A minibinder against a YdhG-like domain

The binder covered a patch of strands and loops on its target, a YdhG-like domain-containing protein from Bacillota. Tyrosines and a histidine lay on the strands, while the surrounding loops presented a tryptophan and several lysines. The binder was a helical protein of 82 residues. All structures and binding effects described here were computed, and none was measured.

Target sequence: MVKTTYRTIQDYVQGCDEEYRGRIQDILSICRELVPDAEEKISWGLPTFLYHGYLVQVGQCKGYIGFYPGDDAIREFQEELASYKCTKTAIHLPLHEKLPLALIRRILIFCKEYNETHD

Starting binder sequence: MSEEDKKEVMENLEFMGENMAALDRAISLLMDDLEKTKDPEKKRLLEEAISLYEDIMANPSIYSPELKERIKEIARQALAIN

Backbone model:
Amino acid sequence: MVKTTYRTIQDYVQGCDEEYRGRIQDILSICRELVPDAEEKISWGLPTFLYHGYLVQVGQCKGYIGFYPGDDAIREFQEELASYKCTKTAIHLPLHEKLPLALIRRILIFCKEYNETHD
Amino acid sequence: MSEEDKKEVMENLEFMGENMAALDRAISLLMDDLEKTKDPEKKRLLEEAISLYEDIMANPSIYSPELKERIKEIARQALAIN
Repeated sequence: MVKTTYRTIQDYVQGCDEEYRGRIQDILSICRELVPDAEEKISWGLPTFLYHGYLVQVGQCKGYIGFYPGDDAIREFQEELASYKCTKTAIHLPLHEKLPLALIRRILIFCKEYNETHD
Repeated sequence: MSEEDKKEVMENLEFMGENMAALDRAISLLMDDLEKTKDPEKKRLLEEAISLYEDIMANPSIYSPELKERIKEIARQALAIN
């Protein structure tokens, strides 16, 4: 199976399966609202935001949305993430469950402030 | 882990360096298998593969084709154990 690599976040979103597209757009919108100065790019095939260093990635995975705020954020929010499958750097957001938009917002605020104070 | 899942793992590991979502999916499946594993050697191999993967995710600049092949071989060995 050949995975397509897109050059822009807009093209990535258009290439997503339909049931993922709106959820990924919701997360992208929060990133843009909270960190309007972030640089946007595709890195390792995923929408990536940079702001005083690595901020976050997000993408379509089989059966879930991968949300990649990094290990500092996952450690900080580990109690609230207890019901989600996580790796050291990733949060798996099940495709057929309501997105925890309030939690996602709080994580992104943490990441933004962390990068501002540790640049 | 089913033979279908094993095939999916190895197919997705081919995208290391190119597609983070495929790599993350492969590791997610290995983590599920680790949770069910009782064999000490299989457990050690799964932990090693997952740890190397997480090192790459935390610092992609350490990635190399050689590291990819090392992770693939470790995963292959782990999945050969029941």

Each round made its changes in the current lead, initially the starting binder, and was compared with it.

1. Changing aspartate 24 to tryptophan and methionine 57 to serine made predicted affinity far lower. Asp24, in the binder's second helix, had hydrogen-bonded to the target's Tyr64, Tyr68 and His92, while Met57, in the third helix, had rested on Tyr68. The variant could not be placed reliably. An indole cannot accept hydrogen bonds as a carboxylate does, and serine has little reach, so either change may have been responsible.

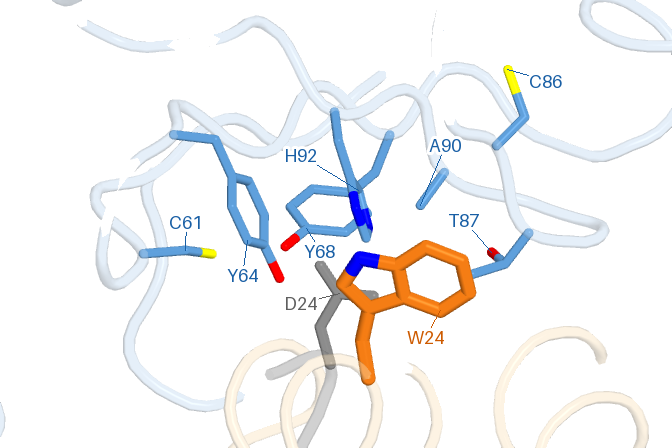
Aspartate 24 to tryptophan, overlaid on the earlier pose near target Tyr64, Tyr68 and His92, with the old side chain gray, the new one orange and target residues blue. The close-ups each come from a single predicted structure, whose polar contacts are dashed; the description keeps to bonds found in a majority of the models.

2. With aspartate 24 to proline and aspartate 32 to glutamate, predicted affinity was much lower, and no dependable complex emerged. Proline removed the carboxylate and probably strained the second helix. Further along that helix, glutamate kept the charge with which Asp32 had paired with the target's Lys85, making it the chemically milder change.

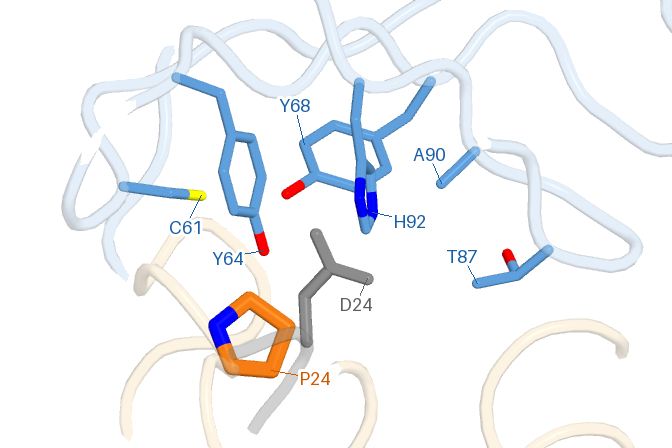
Aspartate 24 to proline, overlaid on the earlier pose near target Tyr64, Tyr68 and His92.

3. Glutamate 14 to glycine and serine 28 to asparagine gave lower predicted affinity. In the second helix, Asn28 kept the serine's hydrogen bonds to the target's Lys85 and also reached His92, but the binder's Asp24 lost its bond to Tyr64. Position 14 had no stable contact before or after, although glycine may have loosened the first helix.

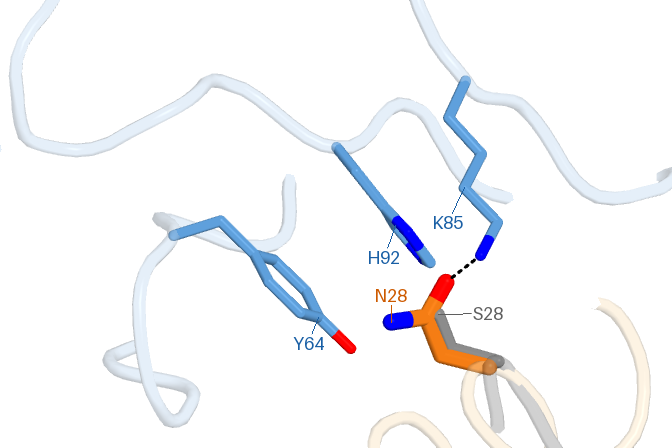
Serine 28 to asparagine beside target Tyr64, Lys85 and His92.

4. Phenylalanine 15 to tyrosine, isoleucine 27 to valine and serine 28 to asparagine together left predicted affinity far lower. Phe15, in the first helix, had lain against the target's Val2 and Lys3, and Ser28 had bonded to Lys85; Ile27 had held no lasting contact. The variant's position was uncertain, and the old contacts did not explain so large an effect from such conservative changes.

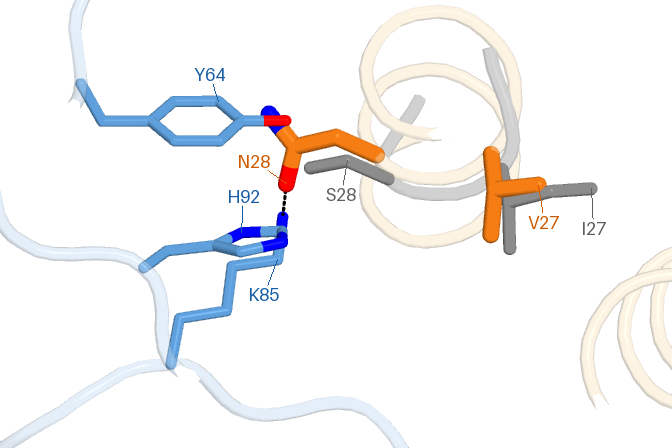
Serine 28 to asparagine and isoleucine 27 to valine near target Tyr64, Lys85 and His92.

5. The changes glutamate 8 to tryptophan, methionine 31 to valine and glutamate 54 to aspartate produced a steep fall in predicted affinity, with no credible binding arrangement. Glu8, in the first helix, had formed a salt bridge with the target's Lys62, which tryptophan could not replace. Met31 had leaned on the target's Thr87, and Glu54 had bonded to the backbone of Lys88. Their shorter replacements may have failed to reach that loop.

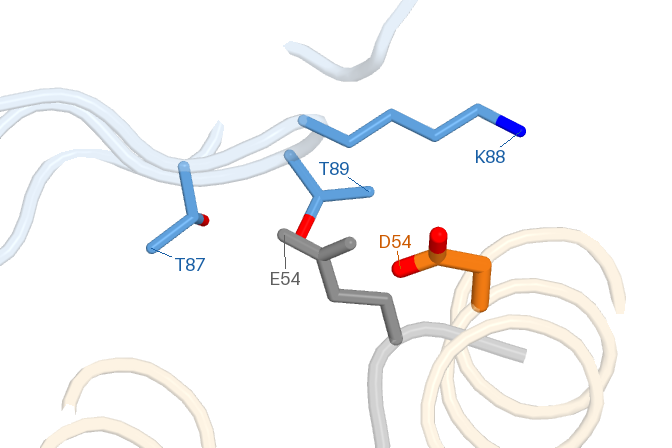
Glutamate 54 to aspartate beside target Thr87, Lys88 and Thr89.

6. After glutamate 8 to glutamine and tyrosine 63 to leucine, predicted affinity was much lower and the docking was unreliable. Glutamine preserved the length of Glu8 but not its charge opposite the target's Lys62. Leucine removed a loop ring that had lain against the target's Trp44. Either loss could have mattered.

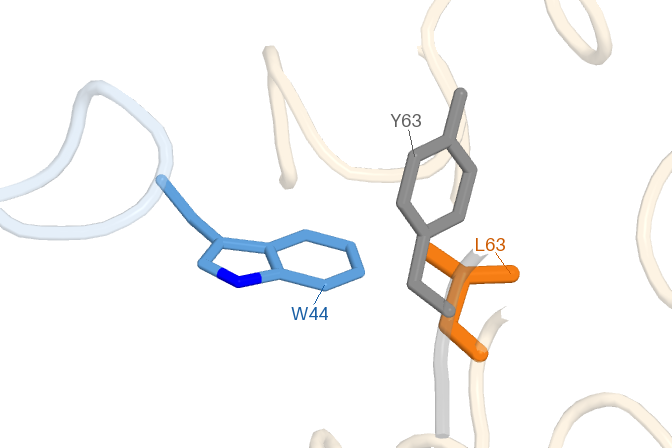
Tyrosine 63 to leucine beside target Trp44.

7. Methionine 16 to leucine with glutamate 66 to lysine lowered predicted affinity. The loop residue Met16 had only grazed the target's Trp44, whereas leucine settled against it. Position 66, in the fourth helix, made no persistent contact in either form. The contacts did not explain the decline, though added positive charge may have been unwelcome near a lysine-rich surface.

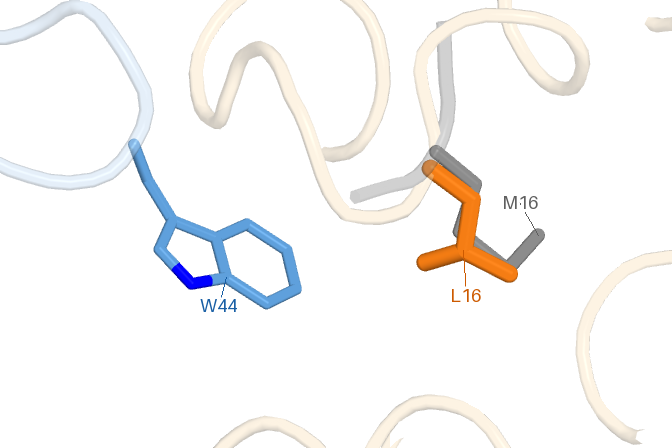
Methionine 16 to leucine beside target Trp44.

8. When glutamate 8 to glutamine was combined with glutamate 18 to threonine and aspartate 32 to alanine, predicted affinity dropped sharply. No trustworthy complex was obtained. The changes removed the acids paired with the target's Lys62 and Lys85, as well as a loop acid that had brushed Thr5, Trp44 and Gly45. Weaker electrostatic attraction was a plausible cause.

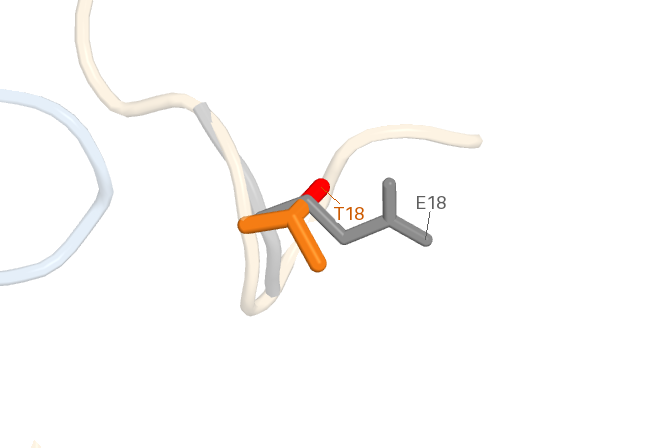
Glutamate 18 to threonine, with no target residue close enough to be drawn.

9. Glutamate 8 to aspartate, glutamate 18 to aspartate and alanine 21 to methionine resulted in far lower predicted affinity and no well-defined placement. Charge was conserved, but Asp8 may have been too short to reach the target's Lys62. Ala21, in the second helix, had made glancing contact with the target's Leu46, Gln60, Cys61 and Tyr68, where methionine may have lacked room.

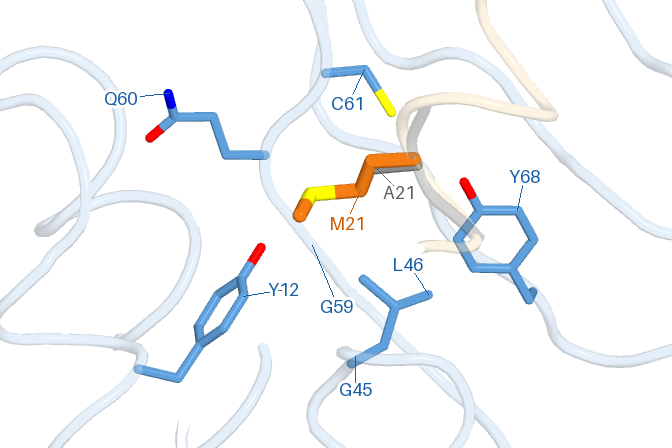
Alanine 21 to methionine among target residues including Leu46, Gln60, Cys61 and Tyr68.

10. For aspartate 24 to phenylalanine and serine 28 to valine, predicted affinity was much lower, and the variant found no convincing seat. Neither new side chain could form the hydrogen bonds that had linked the second helix to the target's Tyr64, Tyr68, His92 and Lys85. Although largely aromatic, this patch appeared to call for polar partners.

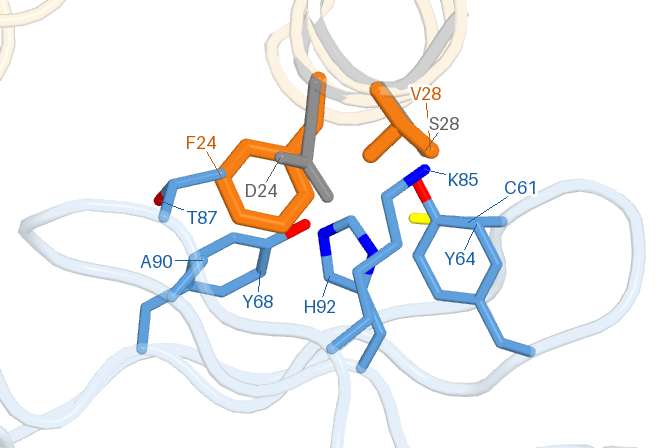
Aspartate 24 to phenylalanine and serine 28 to valine, overlaid on the earlier pose near target Tyr64, Tyr68, Lys85 and His92.

11. Phenylalanine 15 to threonine and alanine 58 to threonine raised predicted affinity, and this variant became the current lead. Thr15 gave up the ring's contacts with the target's Val2 and Lys3. In the third helix, Ala58 had skimmed the target's Thr89, and Thr58 also came lightly against Asp71 and Lys88. The binder's Met16 and Met57 moved onto Trp44, while Ile56 left it and Met57 left Tyr68. This repacking may have helped, but neither change could be credited alone.

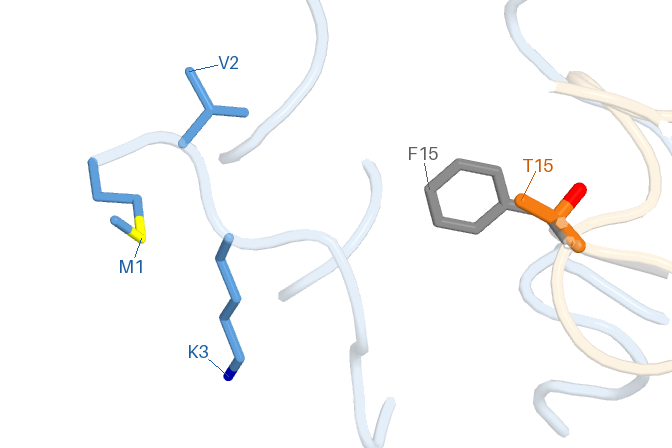
Phenylalanine 15 to threonine near target Met1, Val2 and Lys3.

12. Threonine 15 to tyrosine with serine 28 to asparagine gave lower predicted affinity than the current lead. Unlike threonine, Tyr15 engaged the target, bonding to the backbone of Met1 and lying against Lys3. Asn28 retained the bonds to the target's Lys85 and fitted against Tyr64 and His92, and the binder's Ile56 returned to Trp44. These added contacts left the decline unexplained.

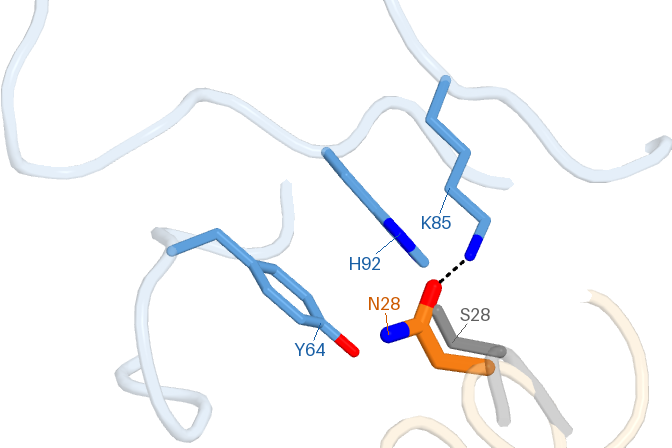
Serine 28 to asparagine next to target Tyr64, Lys85 and His92.

13. With methionine 20 to isoleucine and alanine 21 to phenylalanine, predicted affinity was far lower and the complex was poorly defined. Met20, early in the second helix, had shared a backbone hydrogen bond with the target's Trp44 and nestled against Trp44, Leu46 and Tyr68. Branched isoleucine may have fitted less well than flexible methionine. Ala21 already touched the target's Cys61, so a ring there probably caused crowding.

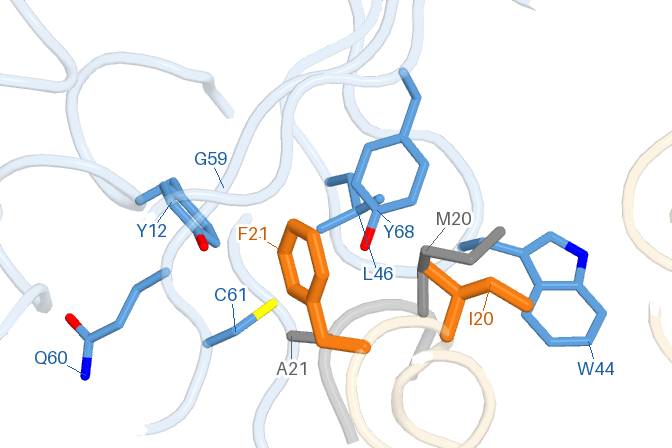
Alanine 21 to phenylalanine and methionine 20 to isoleucine near target Trp44, Leu46, Cys61 and Tyr68.

14. Methionine 20 to isoleucine, this time with aspartate 24 to valine, also made predicted affinity much lower, without a reliable model of the complex. Valine was close to aspartate in size but could not bond to the target's Tyr64, Tyr68 or His92. This suggested that polarity mattered at position 24, although disturbed packing at position 20 could also have accounted for the result.

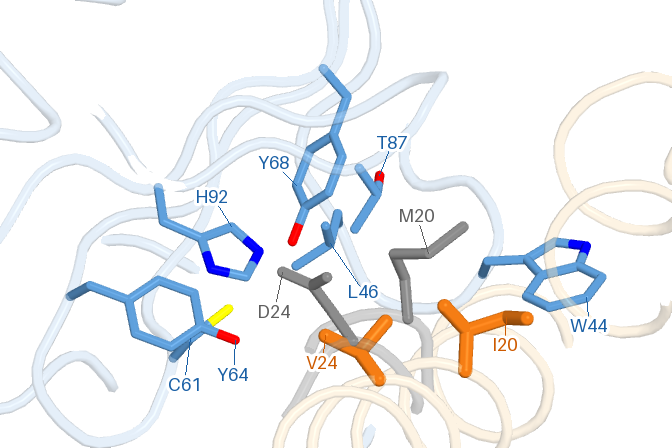
Aspartate 24 to valine and methionine 20 to isoleucine, overlaid on the earlier pose near target Trp44, Leu46, Tyr64, Tyr68 and His92.

15. Threonine 15 to tyrosine and arginine 25 to glutamate yielded higher predicted affinity, and both were carried forward in the current lead. Arg25, in the second helix, had held a positive charge close to the target's Lys62. Glu25 instead formed a salt bridge with Lys3, bonded to the backbone of Lys62 and lay along Cys61 and Lys62. The binder's Tyr15 and Ala22 also met Lys3, while Met16 and Met57 withdrew from Trp44, and Met57 from Thr89. Since Tyr15 had also appeared in round 12, the charge reversal was the likelier source of the gain.

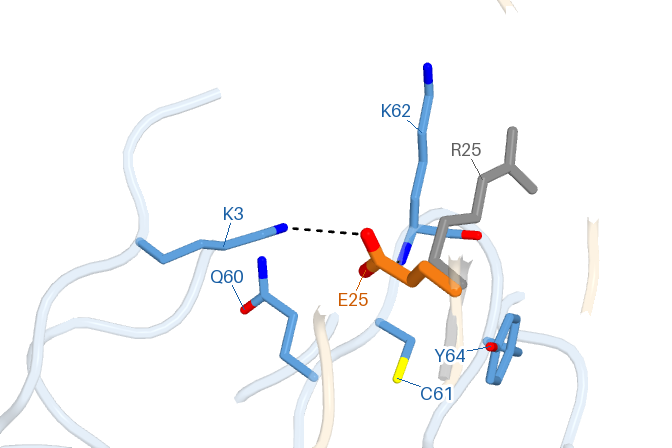
Arginine 25 to glutamate near target Lys3, Cys61 and Lys62.

16. Methionine 10 to phenylalanine and serine 28 to asparagine left predicted affinity essentially unchanged, so neither was kept. Position 10, in the first helix, had no regular target contact either way. Asn28 added packing against the target's Tyr64 and His92 but kept only part of the serine's hydrogen bonding to Lys85, perhaps an even trade. The binder's Ile56 regained Trp44.

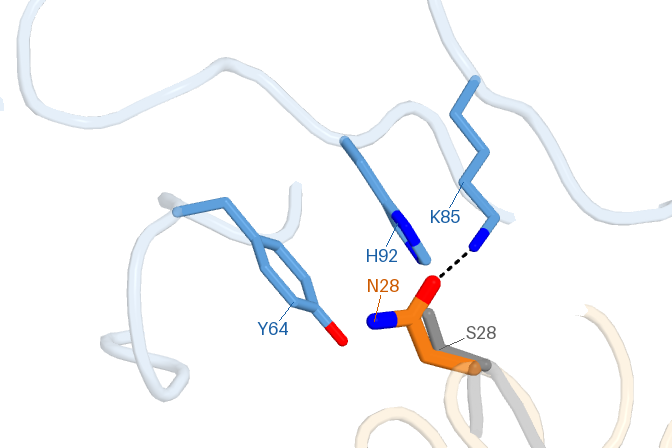
Serine 28 to asparagine with target Tyr64, Lys85 and His92.

17. Isoleucine 27 to valine, serine 28 to asparagine and tyrosine 53 to methionine made predicted affinity far higher, and the variant became the current lead. Asn28 kept the bonds to the target's Lys85, added one to His92 and sat against Tyr64. Val27, like isoleucine, only grazed the target's Thr87, and position 53 in the third helix remained without a stable contact. The binder's Asn19, Ala21 and Ile56 came against Lys3, Leu46 and Trp44 respectively, while Leu23 left Trp44. Val27 and Asn28 had both featured in round 4, so their value apparently depended on context. Met53 may have adjusted the helix packing, but it was never tested alone.

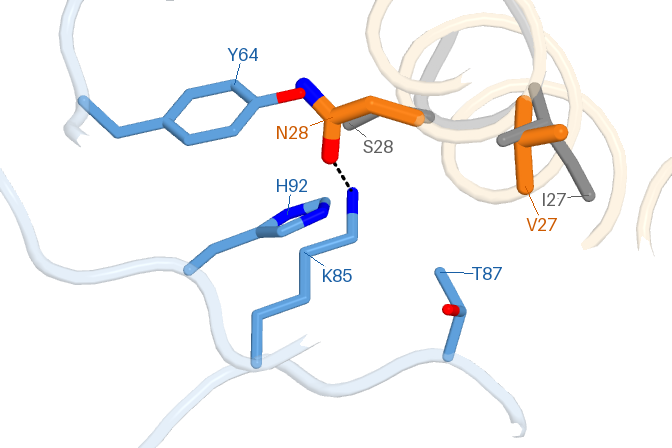
Serine 28 to asparagine and isoleucine 27 to valine near target Tyr64, Lys85, Thr87 and His92.

The design from round 17 was the best overall, with a confidently modelled interface and far higher predicted affinity than the starting binder. Its new residues were Tyr15, Glu25, Val27, Asn28, Met53 and Thr58.

Final binder sequence: MSEEDKKEVMENLEYMGENMAALDEAVNLLMDDLEKTKDPEKKRLLEEAISLMEDIMTNPSIYSPELKERIKEIARQALAIN

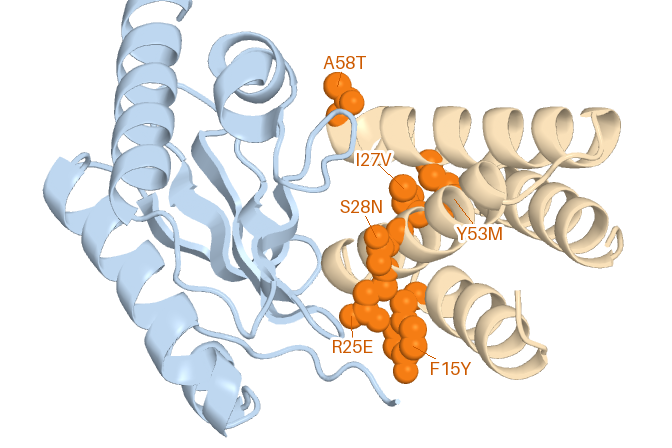
The whole final complex, with the target pale blue, the binder pale orange and the side chains that differ from the start as orange spheres.

The predictions favored a binder with a polar center on its second helix: Asp24 bonding to the target's Tyr64, Tyr68 and His92, and a small polar side chain at position 28 facing Lys85. Around this center they favored acids opposite the target's lysines, with Glu8 at Lys62, Glu25 at Lys3, Asp32 at Lys85 and Glu54 at the backbone of Lys88. Nonpolar packing completed the interface. The binder's Met20, Ile56, Pro60 and Tyr63 gathered around the target's Trp44, while Met57 met Tyr68, Met31 met Thr87 and Tyr15 covered Val2 and Lys3.

The predictions disfavored nonpolar residues at binder position 24, bulk at 21, isoleucine at 20, a shorter or uncharged side chain at 8 and positive charge at 25. Because changes always came in groups, each of these preferences remained an inference, and added contacts alone did not guarantee higher predicted affinity.